# Side-chain substitutions in a minibinder against a Pedobacter terminase-domain protein

The target is a terminase ATPase subunit N-terminal domain-containing protein from Pedobacter sp. The site lies on helices toward the end of the sequence shown, where hydrophobic side chains are interspersed with polar and charged ones.

Target sequence: MNTSKDKKLLAQELFIHGAHTRKSISEMVGVTEKTLRKWIEDGGWEKMKNLQGVTRSQLLQDSYAQLKAINEKIRSIGGVPTKELYDAKSIIGKEIERLSDHSIAVYIECFSEFTSWLLRHHPKETKLLGGLMLEFLEAKQAGAN

The binder has 63 residues and meets the site with two helices.

Starting design: SEREEVERLIEEGLKKFREQNARFADAIDSGKASMETLIKMFESMQRSFNNILALFEERERLQ

Computed backbone of the complex, before any changes:
Amino acid sequence: MNTSKDKKLLAQELFIHGAHTRKSISEMVGVTEKTLRKWIEDGGWEKMKNLQGVTRSQLLQDSYAQLKAINEKIRSIGGVPTKELYDAKSIIGKEIERLSDHSIAVYIECFSEFTSWLLRHHPKETKLLGGLMLEFLEAKQAGAN
Amino acid sequence: SEREEVERLIEEGLKKFREQNARFADAIDSGKASMETLIKMFESMQRSFNNILALFEERERLQ
């Protein structure tokens, strides 16, 4: 990854999906902070980063605050929840699980990078991968987990 | 019901994925598709794959 285009793609990935400072990214990629700032501004990367992270993070924080409030209410009434509090806790717990699964988004991104590389270098194997993906989905539908 | 609707969406998604995979395989075999086209075709398959996985999870929630 030695071309300017390759450096830009890596910097974009680190900025949008990583928890890295601009200084750290510039050092990792081998460009000046001025160059990185220009890329971020020209490419609208700040907007992309905000859409990727802030909404999920805010929803998760809100859900944890709701769970905390429910647990405090349960404690205040003696530690045994009413049906309403139990049901609300269960719903919020499931929502926290769904929001905490941000690893699916990272997983998809890493998988897409690998498969694009695989397609460029090993197109026959990428064709086989598509077939295996279909086989997996059909097995899950048939209940052969 | 919600579960029956999710089952229908899974079947539709599987049909779509089969068609996408068949077209992708043909495009690779033909040797005529650009690398950009092939990458976009596989990206579309990956999105369909993940949508179907999400539907499987939803089906499990609904029992």

All structures and binding outcomes here come from computation, and none has been measured. Every substitution is in the binder, and each mutant is built from, and compared with, the best design so far.

## F17H, D29A, F42Y and N50E

How do F17H, D29A, F42Y and N50E affect recognition of the target? Predicted recognition suffers greatly.

In the starting design, binder F17 lies against target M133, L134 and L137, and binder F42 against target T115, T126, L129 and M133. Binder D29 forms a salt bridge with target K127, and binder N50 touches target I108. The mutant cannot be placed reliably. Added polarity against hydrophobic surface and removal of the salt bridge are both plausible costs.

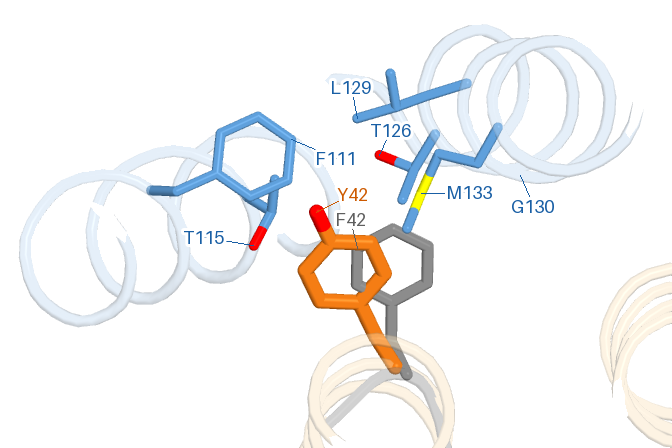
F42Y laid onto the earlier pose near target T115, T126, L129 and M133, with the old side chain gray, the new one orange and target residues blue. Dashes in these pictures mark polar contacts in a single prediction; the description keeps to bonds found in a majority of the models.

## D29W, F42K, F49Y and L53Y

Do D29W, F42K, F49Y and L53Y bring a gain in affinity? No, they reduce predicted affinity.

On helix 2, F49 rests on target M133, F136 and L137, while binder L53 only grazes that patch. No dependable arrangement emerges for the mutant. A charged lysine in the largely nonpolar seat of binder F42 is a reasonable suspect, though the other substitutions may contribute.

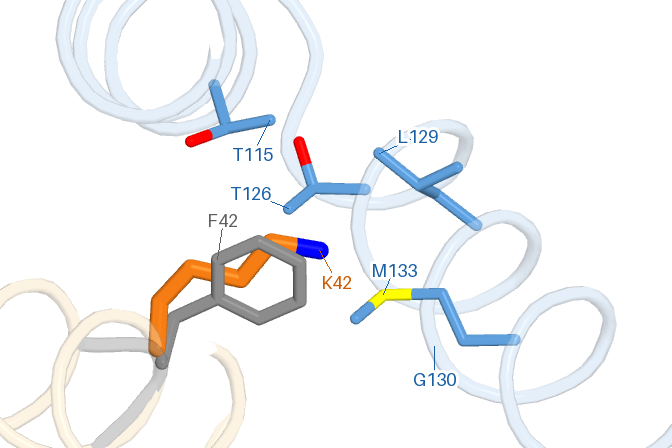
F42K laid onto the earlier pose near target T115, T126, L129 and M133.

## N51R

Is N51R an upgrade? No, it is predicted to be more of a sidegrade.

Neither asparagine nor arginine keeps a contact with the target from this helix 2 position, which probably explains why the added charge matters so little. The starting design stays.

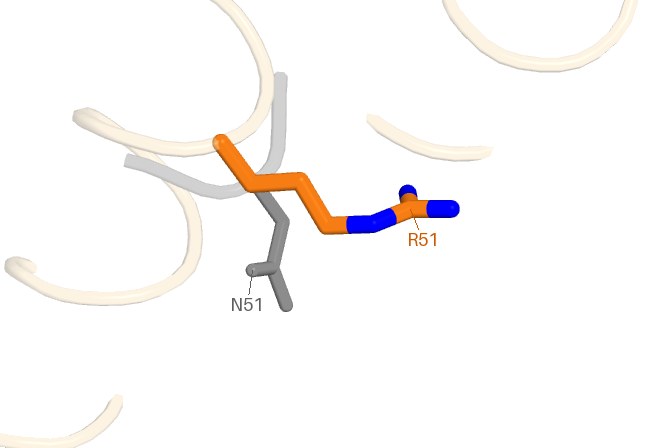
N51R, with no target residue near enough to draw.

## F24Y and I39Q

What do F24Y and I39Q do to recognition? It looks essentially the same in the prediction.

Binder Y24 gains a hydrogen bond to target T126 but gives up the phenylalanine's contact with target L119. Binder Q39 now leans on that leucine, which isoleucine only brushed. The binder shifts, losing the hydrogen bond from its E11 to target Q141 and the contact of its M35 with target R120. Gains and losses appear to cancel, and neither substitution is kept.

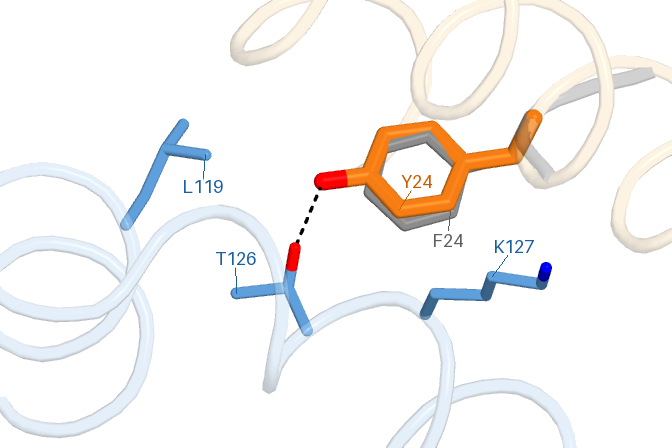
F24Y near target L119, T126 and K127, with the old binder laid onto the new pose.

## I10L, N21Y, A25Y and F42S

Are I10L, N21Y, A25Y and F42S a gain-of-affinity combination? No, computed affinity falls.

Binder Y21 adds hydrogen bonds to the target backbone at K127 and G131, while binder positions 10 and 25 keep much the same contacts. Binder S42, however, scarcely reaches target T115, leaving the phenylalanine's other partners behind. That lost packing may outweigh the new bonds. The binder also moves, and its E11 loses target Q141.

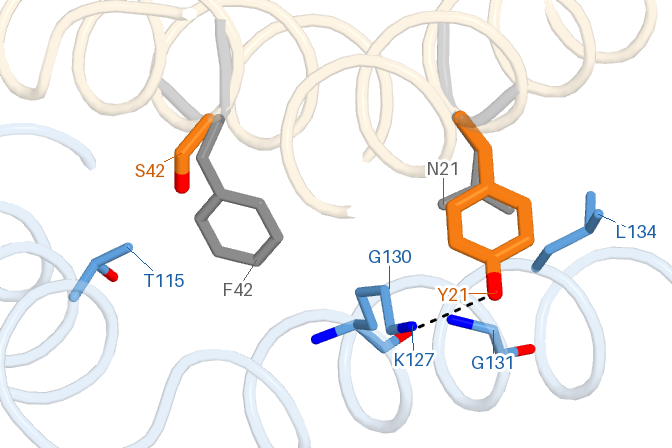
N21Y and F42S near target T115, K127, G130 and G131, with the old binder laid onto the new pose.

## R18F and F56Q

Is the pair R18F and F56Q an upgrade? No, it is a large predicted downgrade.

Binder R18 lies along target L134 and forms a salt bridge with target E138, while binder F56 covers target L137, K140 and Q141. The mutant has no trustworthy placement. It removes both a complementary charge and a broad packing surface, and either loss could be responsible.

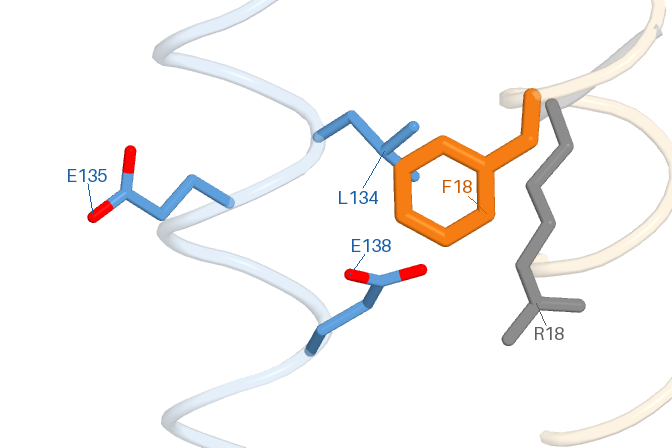
R18F laid onto the earlier pose near target L134, E135 and E138.

## Q46T and A54F

How well does the binder recognise the target with Q46T and A54F? Predicted recognition improves.

Binder Q46 had hydrogen bonds to target S112 and T115, whereas T46 has no lasting contact. Binder F54 reaches target R56, L59 and L99, where alanine made none. In the shifted complex, binder L9 also meets target G53 and V54, and binder K16 meets target H17. The added packing may explain the gain, although neither substitution is isolated here. Both carry forward in the best design so far.

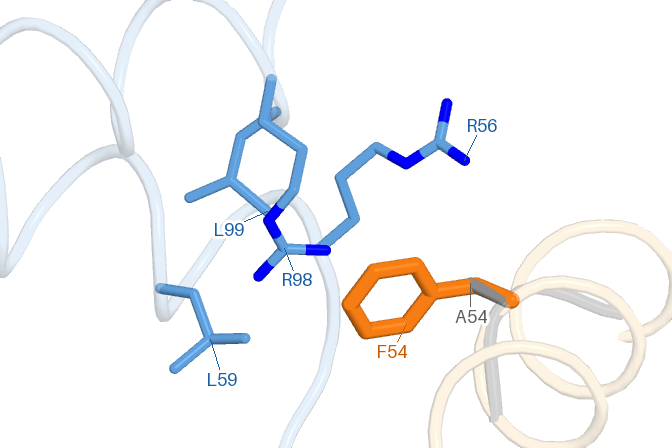
A54F near target R56, L59 and L99, with the old binder laid onto the new pose.

## F54Y

Is F54Y a gain-of-affinity substitution? No, it lowers modelled affinity.

Tyrosine does not hold the phenylalanine's contacts with target R56, L59 and L99. The binder moves, and the contacts of its L9 and K16 disappear too. The only chemical difference is a hydroxyl, which suggests that this arrangement accommodates the extra size or polarity poorly. Binder F54 stays.

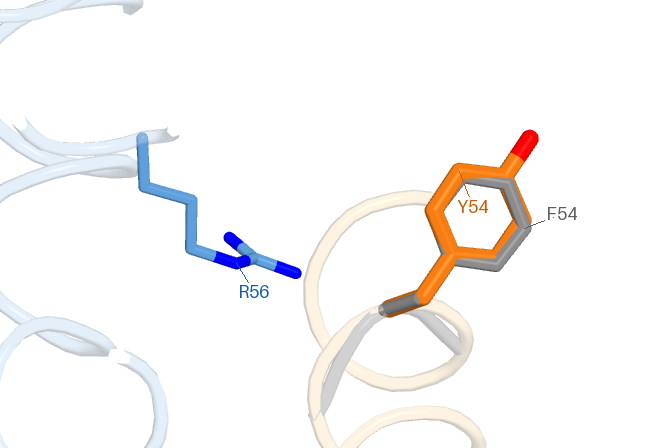
F54Y near target R56, with the old binder laid onto the new pose.

## R8L, F17Y, N21Y and M35D

Do R8L, F17Y, N21Y and M35D make an upgrade? No, the prediction is a downgrade.

Binder Y17 and Y21 form hydrogen bonds to the target backbone at G130 and K127 respectively, and binder position 8 remains out of contact. Binder D35 loses the methionine's packing against target L119 and R120, and binder F42 loses target M133. Once more, new hydrogen bonds seem not to repay lost packing.

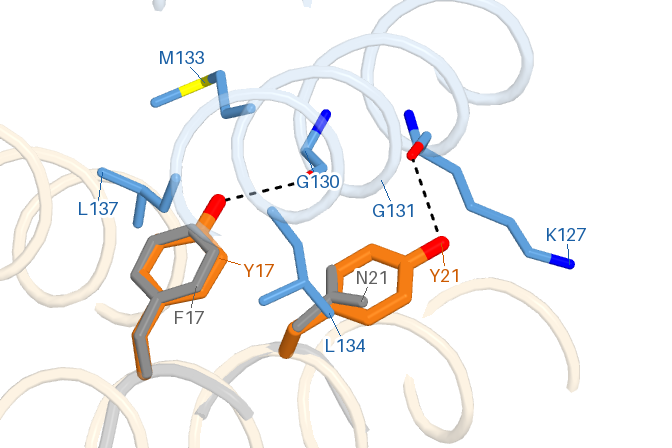
F17Y and N21Y near target K127, G130, M133 and L134, with the old binder laid onto the new pose.

## N50F

What effect does N50F have on recognition? It is predicted to improve.

Asparagine at this helix 2 position touched only target I108. Phenylalanine nestles against target Y107, I108 and F111, a hydrophobic, partly aromatic patch that probably suits a ring better than an amide. As the binder shifts, its T46 meets target I108 and F111 and its F54 meets target L60, while its L9 and K16 lose their contacts. N50F carries forward.

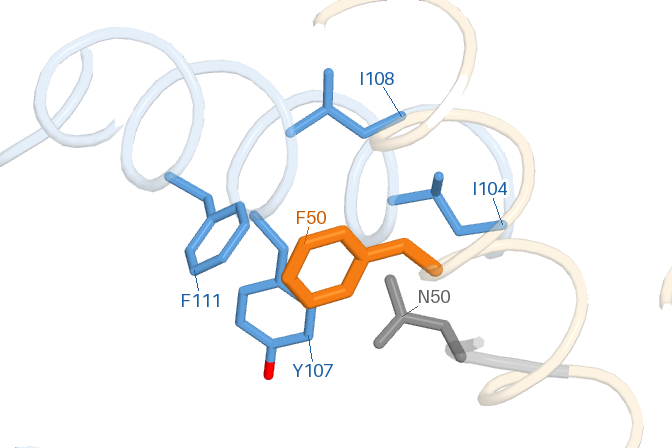
N50F near target I104, Y107, I108 and F111.

## I28V and T46Q

Do I28V and T46Q raise affinity? No, they are expected to reduce it.

Binder V28 keeps target K127 and adds P123. Binder Q46 recovers its hydrogen bonds to target S112 and T115 but leaves I108. In the accompanying shift, binder R47, F50 and F54 lose target I108, Y107 and L60 respectively. The longer glutamine may disturb neighbouring packing, though an effect of the valine cannot be excluded.

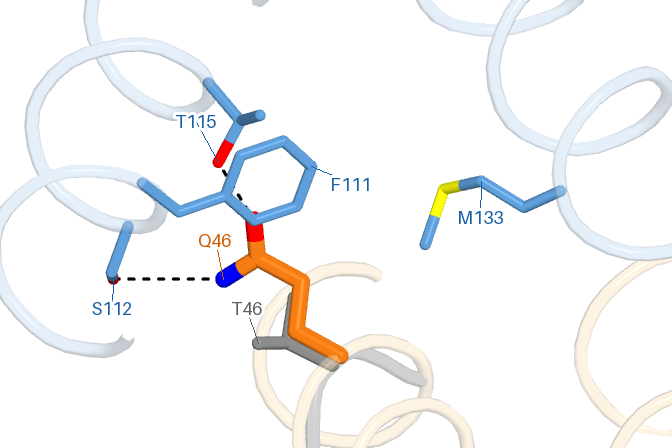
T46Q near target F111, S112 and T115, with the old binder laid onto the new pose.

## R3L, E5R, A27G and I39L

Is the set R3L, E5R, A27G and I39L an upgrade? Yes, it is a predicted upgrade.

Among these binder positions, only 39 holds a target contact. Isoleucine touched target L119, whereas leucine, branching farther from the backbone, also reaches S116 and R120. The binder resettles: its I28 gains target P123 and its F50 gains target I104, while a few contacts go, including that of its L38 with target L119. Leucine's fit is the most visible explanation, but the others could act indirectly. All four carry forward.

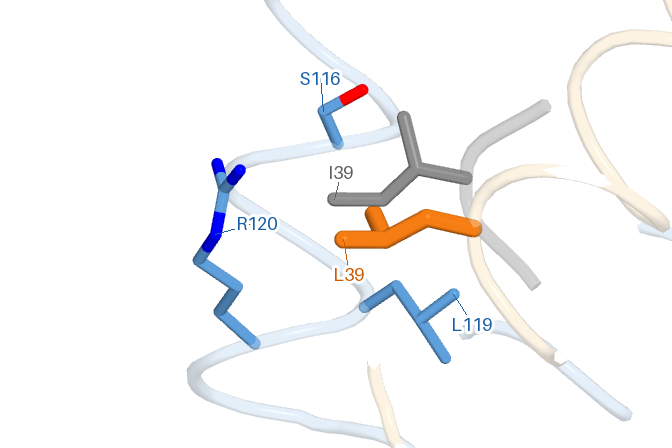
I39L near target S116, L119 and R120.

## F17W, M45W, F49L and F54Y

How does recognition respond to F17W, M45W, F49L and F54Y? It suffers severely in the prediction.

Binder F17 and F49 share target M133 and L137. Binder M45 only skims target G130, and binder F54 by now only skims target I104. With no reliable placement of the mutant, the cause is uncertain. The tryptophans may crowd the interface while leucine underfills it.

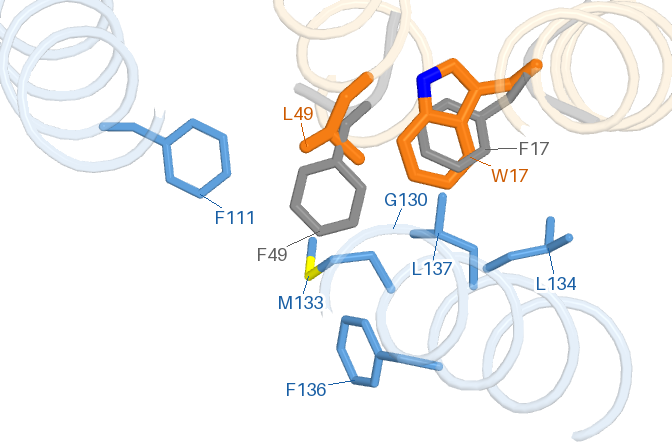
F17W and F49L near target M133, L134, F136 and L137.

## A25L

Is A25L a gain-of-affinity substitution? No, predicted affinity drops.

Both side chains touch target K127 from helix 1. With leucine, binder N21 loses target G130 and binder D29 loses its packing against target K127, although binder F42 and L53 gain contacts. The extra bulk plausibly disrupts the fit of its neighbours, so alanine stays.

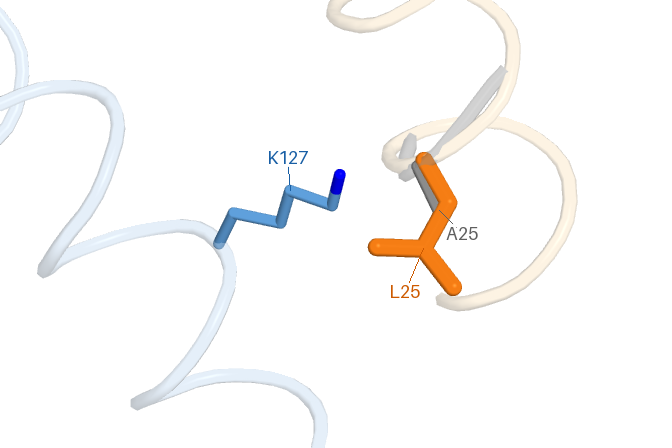
A25L near target K127, with the old binder laid onto the new pose.

## F17N and F49L

Are F17N and F49L an upgrade? No, they are a computed downgrade.

Binder N17 keeps target L134 but loses M133 and L137, and binder L49 no longer reaches target F136. Smaller side chains apparently cover this hydrophobic stretch less well, despite some new contacts nearby.

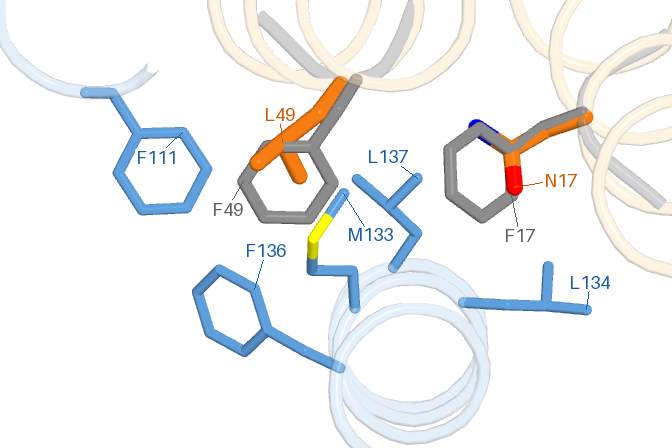
F49L and F17N near target M133, L134, F136 and L137, with the old binder laid onto the new pose.

## E11T, R18I, F24V and F56S

What happens to recognition with E11T, R18I, F24V and F56S? Modelled recognition suffers.

Binder I18 still touches target L134 but cannot form the salt bridge to E138. Binder V24 loses target L119 and T126, and binder T11 holds no contact. Binder S56 trades broad packing for a hydrogen bond to target Q141. Several of these losses could contribute.

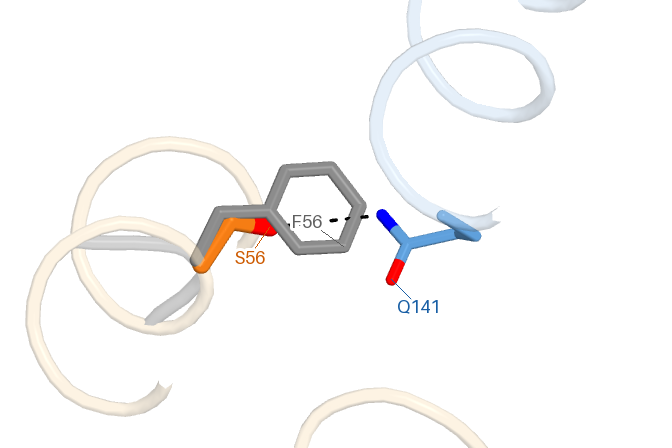
F56S near target Q141, with the old binder laid onto the new pose.

## E11D and T46N

Are E11D and T46N gain-of-affinity substitutions? No, together they leave predicted affinity about unchanged.

Binder D11 forms a hydrogen bond to target Q141, while binder R59 loses its own. Binder N46 bonds to target S112 and T115 and keeps F111, but releases I108. These and other exchanges seem to balance, and the pair is not kept.

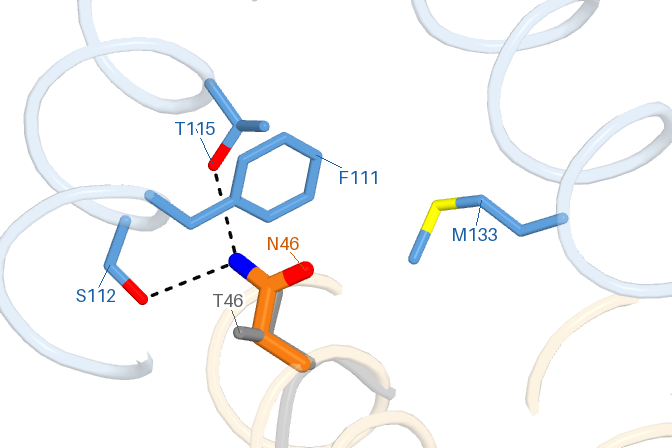
T46N near target F111, S112 and T115, with the old binder laid onto the new pose.

## What this target wants from a binder

The best design overall carries R3L, E5R, A27G, I39L, Q46T, N50F and A54F. It is predicted to be far better than the starting design, and its interface is modelled with confidence.

Final design: SELERVERLIEEGLKKFREQNARFADGIDSGKASMETLLKMFESMTRSFFNILFLFEERERLQ

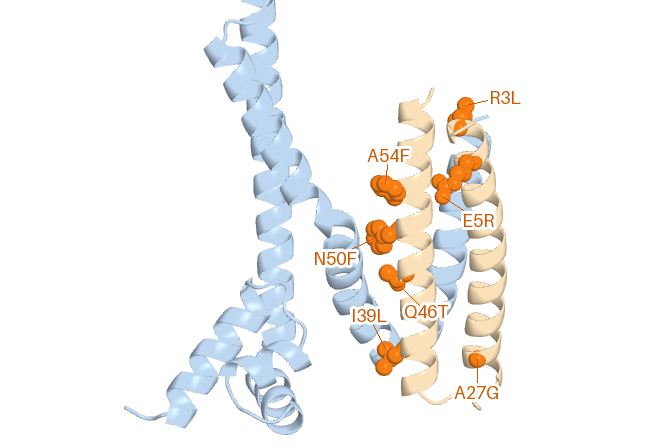
The whole final complex, with the target pale blue, the binder pale orange and side chains that differ from the start as orange spheres.

The predictions favor broad hydrophobic coverage. Binder F17, F42, F49 and F56 cover the target surface around M133 and L137, and binder F50, the clearest single gain, extends that coverage to target I104, Y107, I108 and F111. Around target L119, the favored design places binder F24, M35 and L39. It keeps a small alanine at binder position 25 and pairs binder R18 and D29 with target E138 and K127. It also retains binder T46 and F54, although asparagine appears tolerable at 46 and the contacts of F54 fade as the binder shifts.

The predictions disfavor combinations that put small or polar residues in place of the central phenylalanines, or that remove the salt bridges, though these substitutions never appear alone. Extra hydrogen bonds bring no predicted gain in mutants that also give up hydrophobic packing.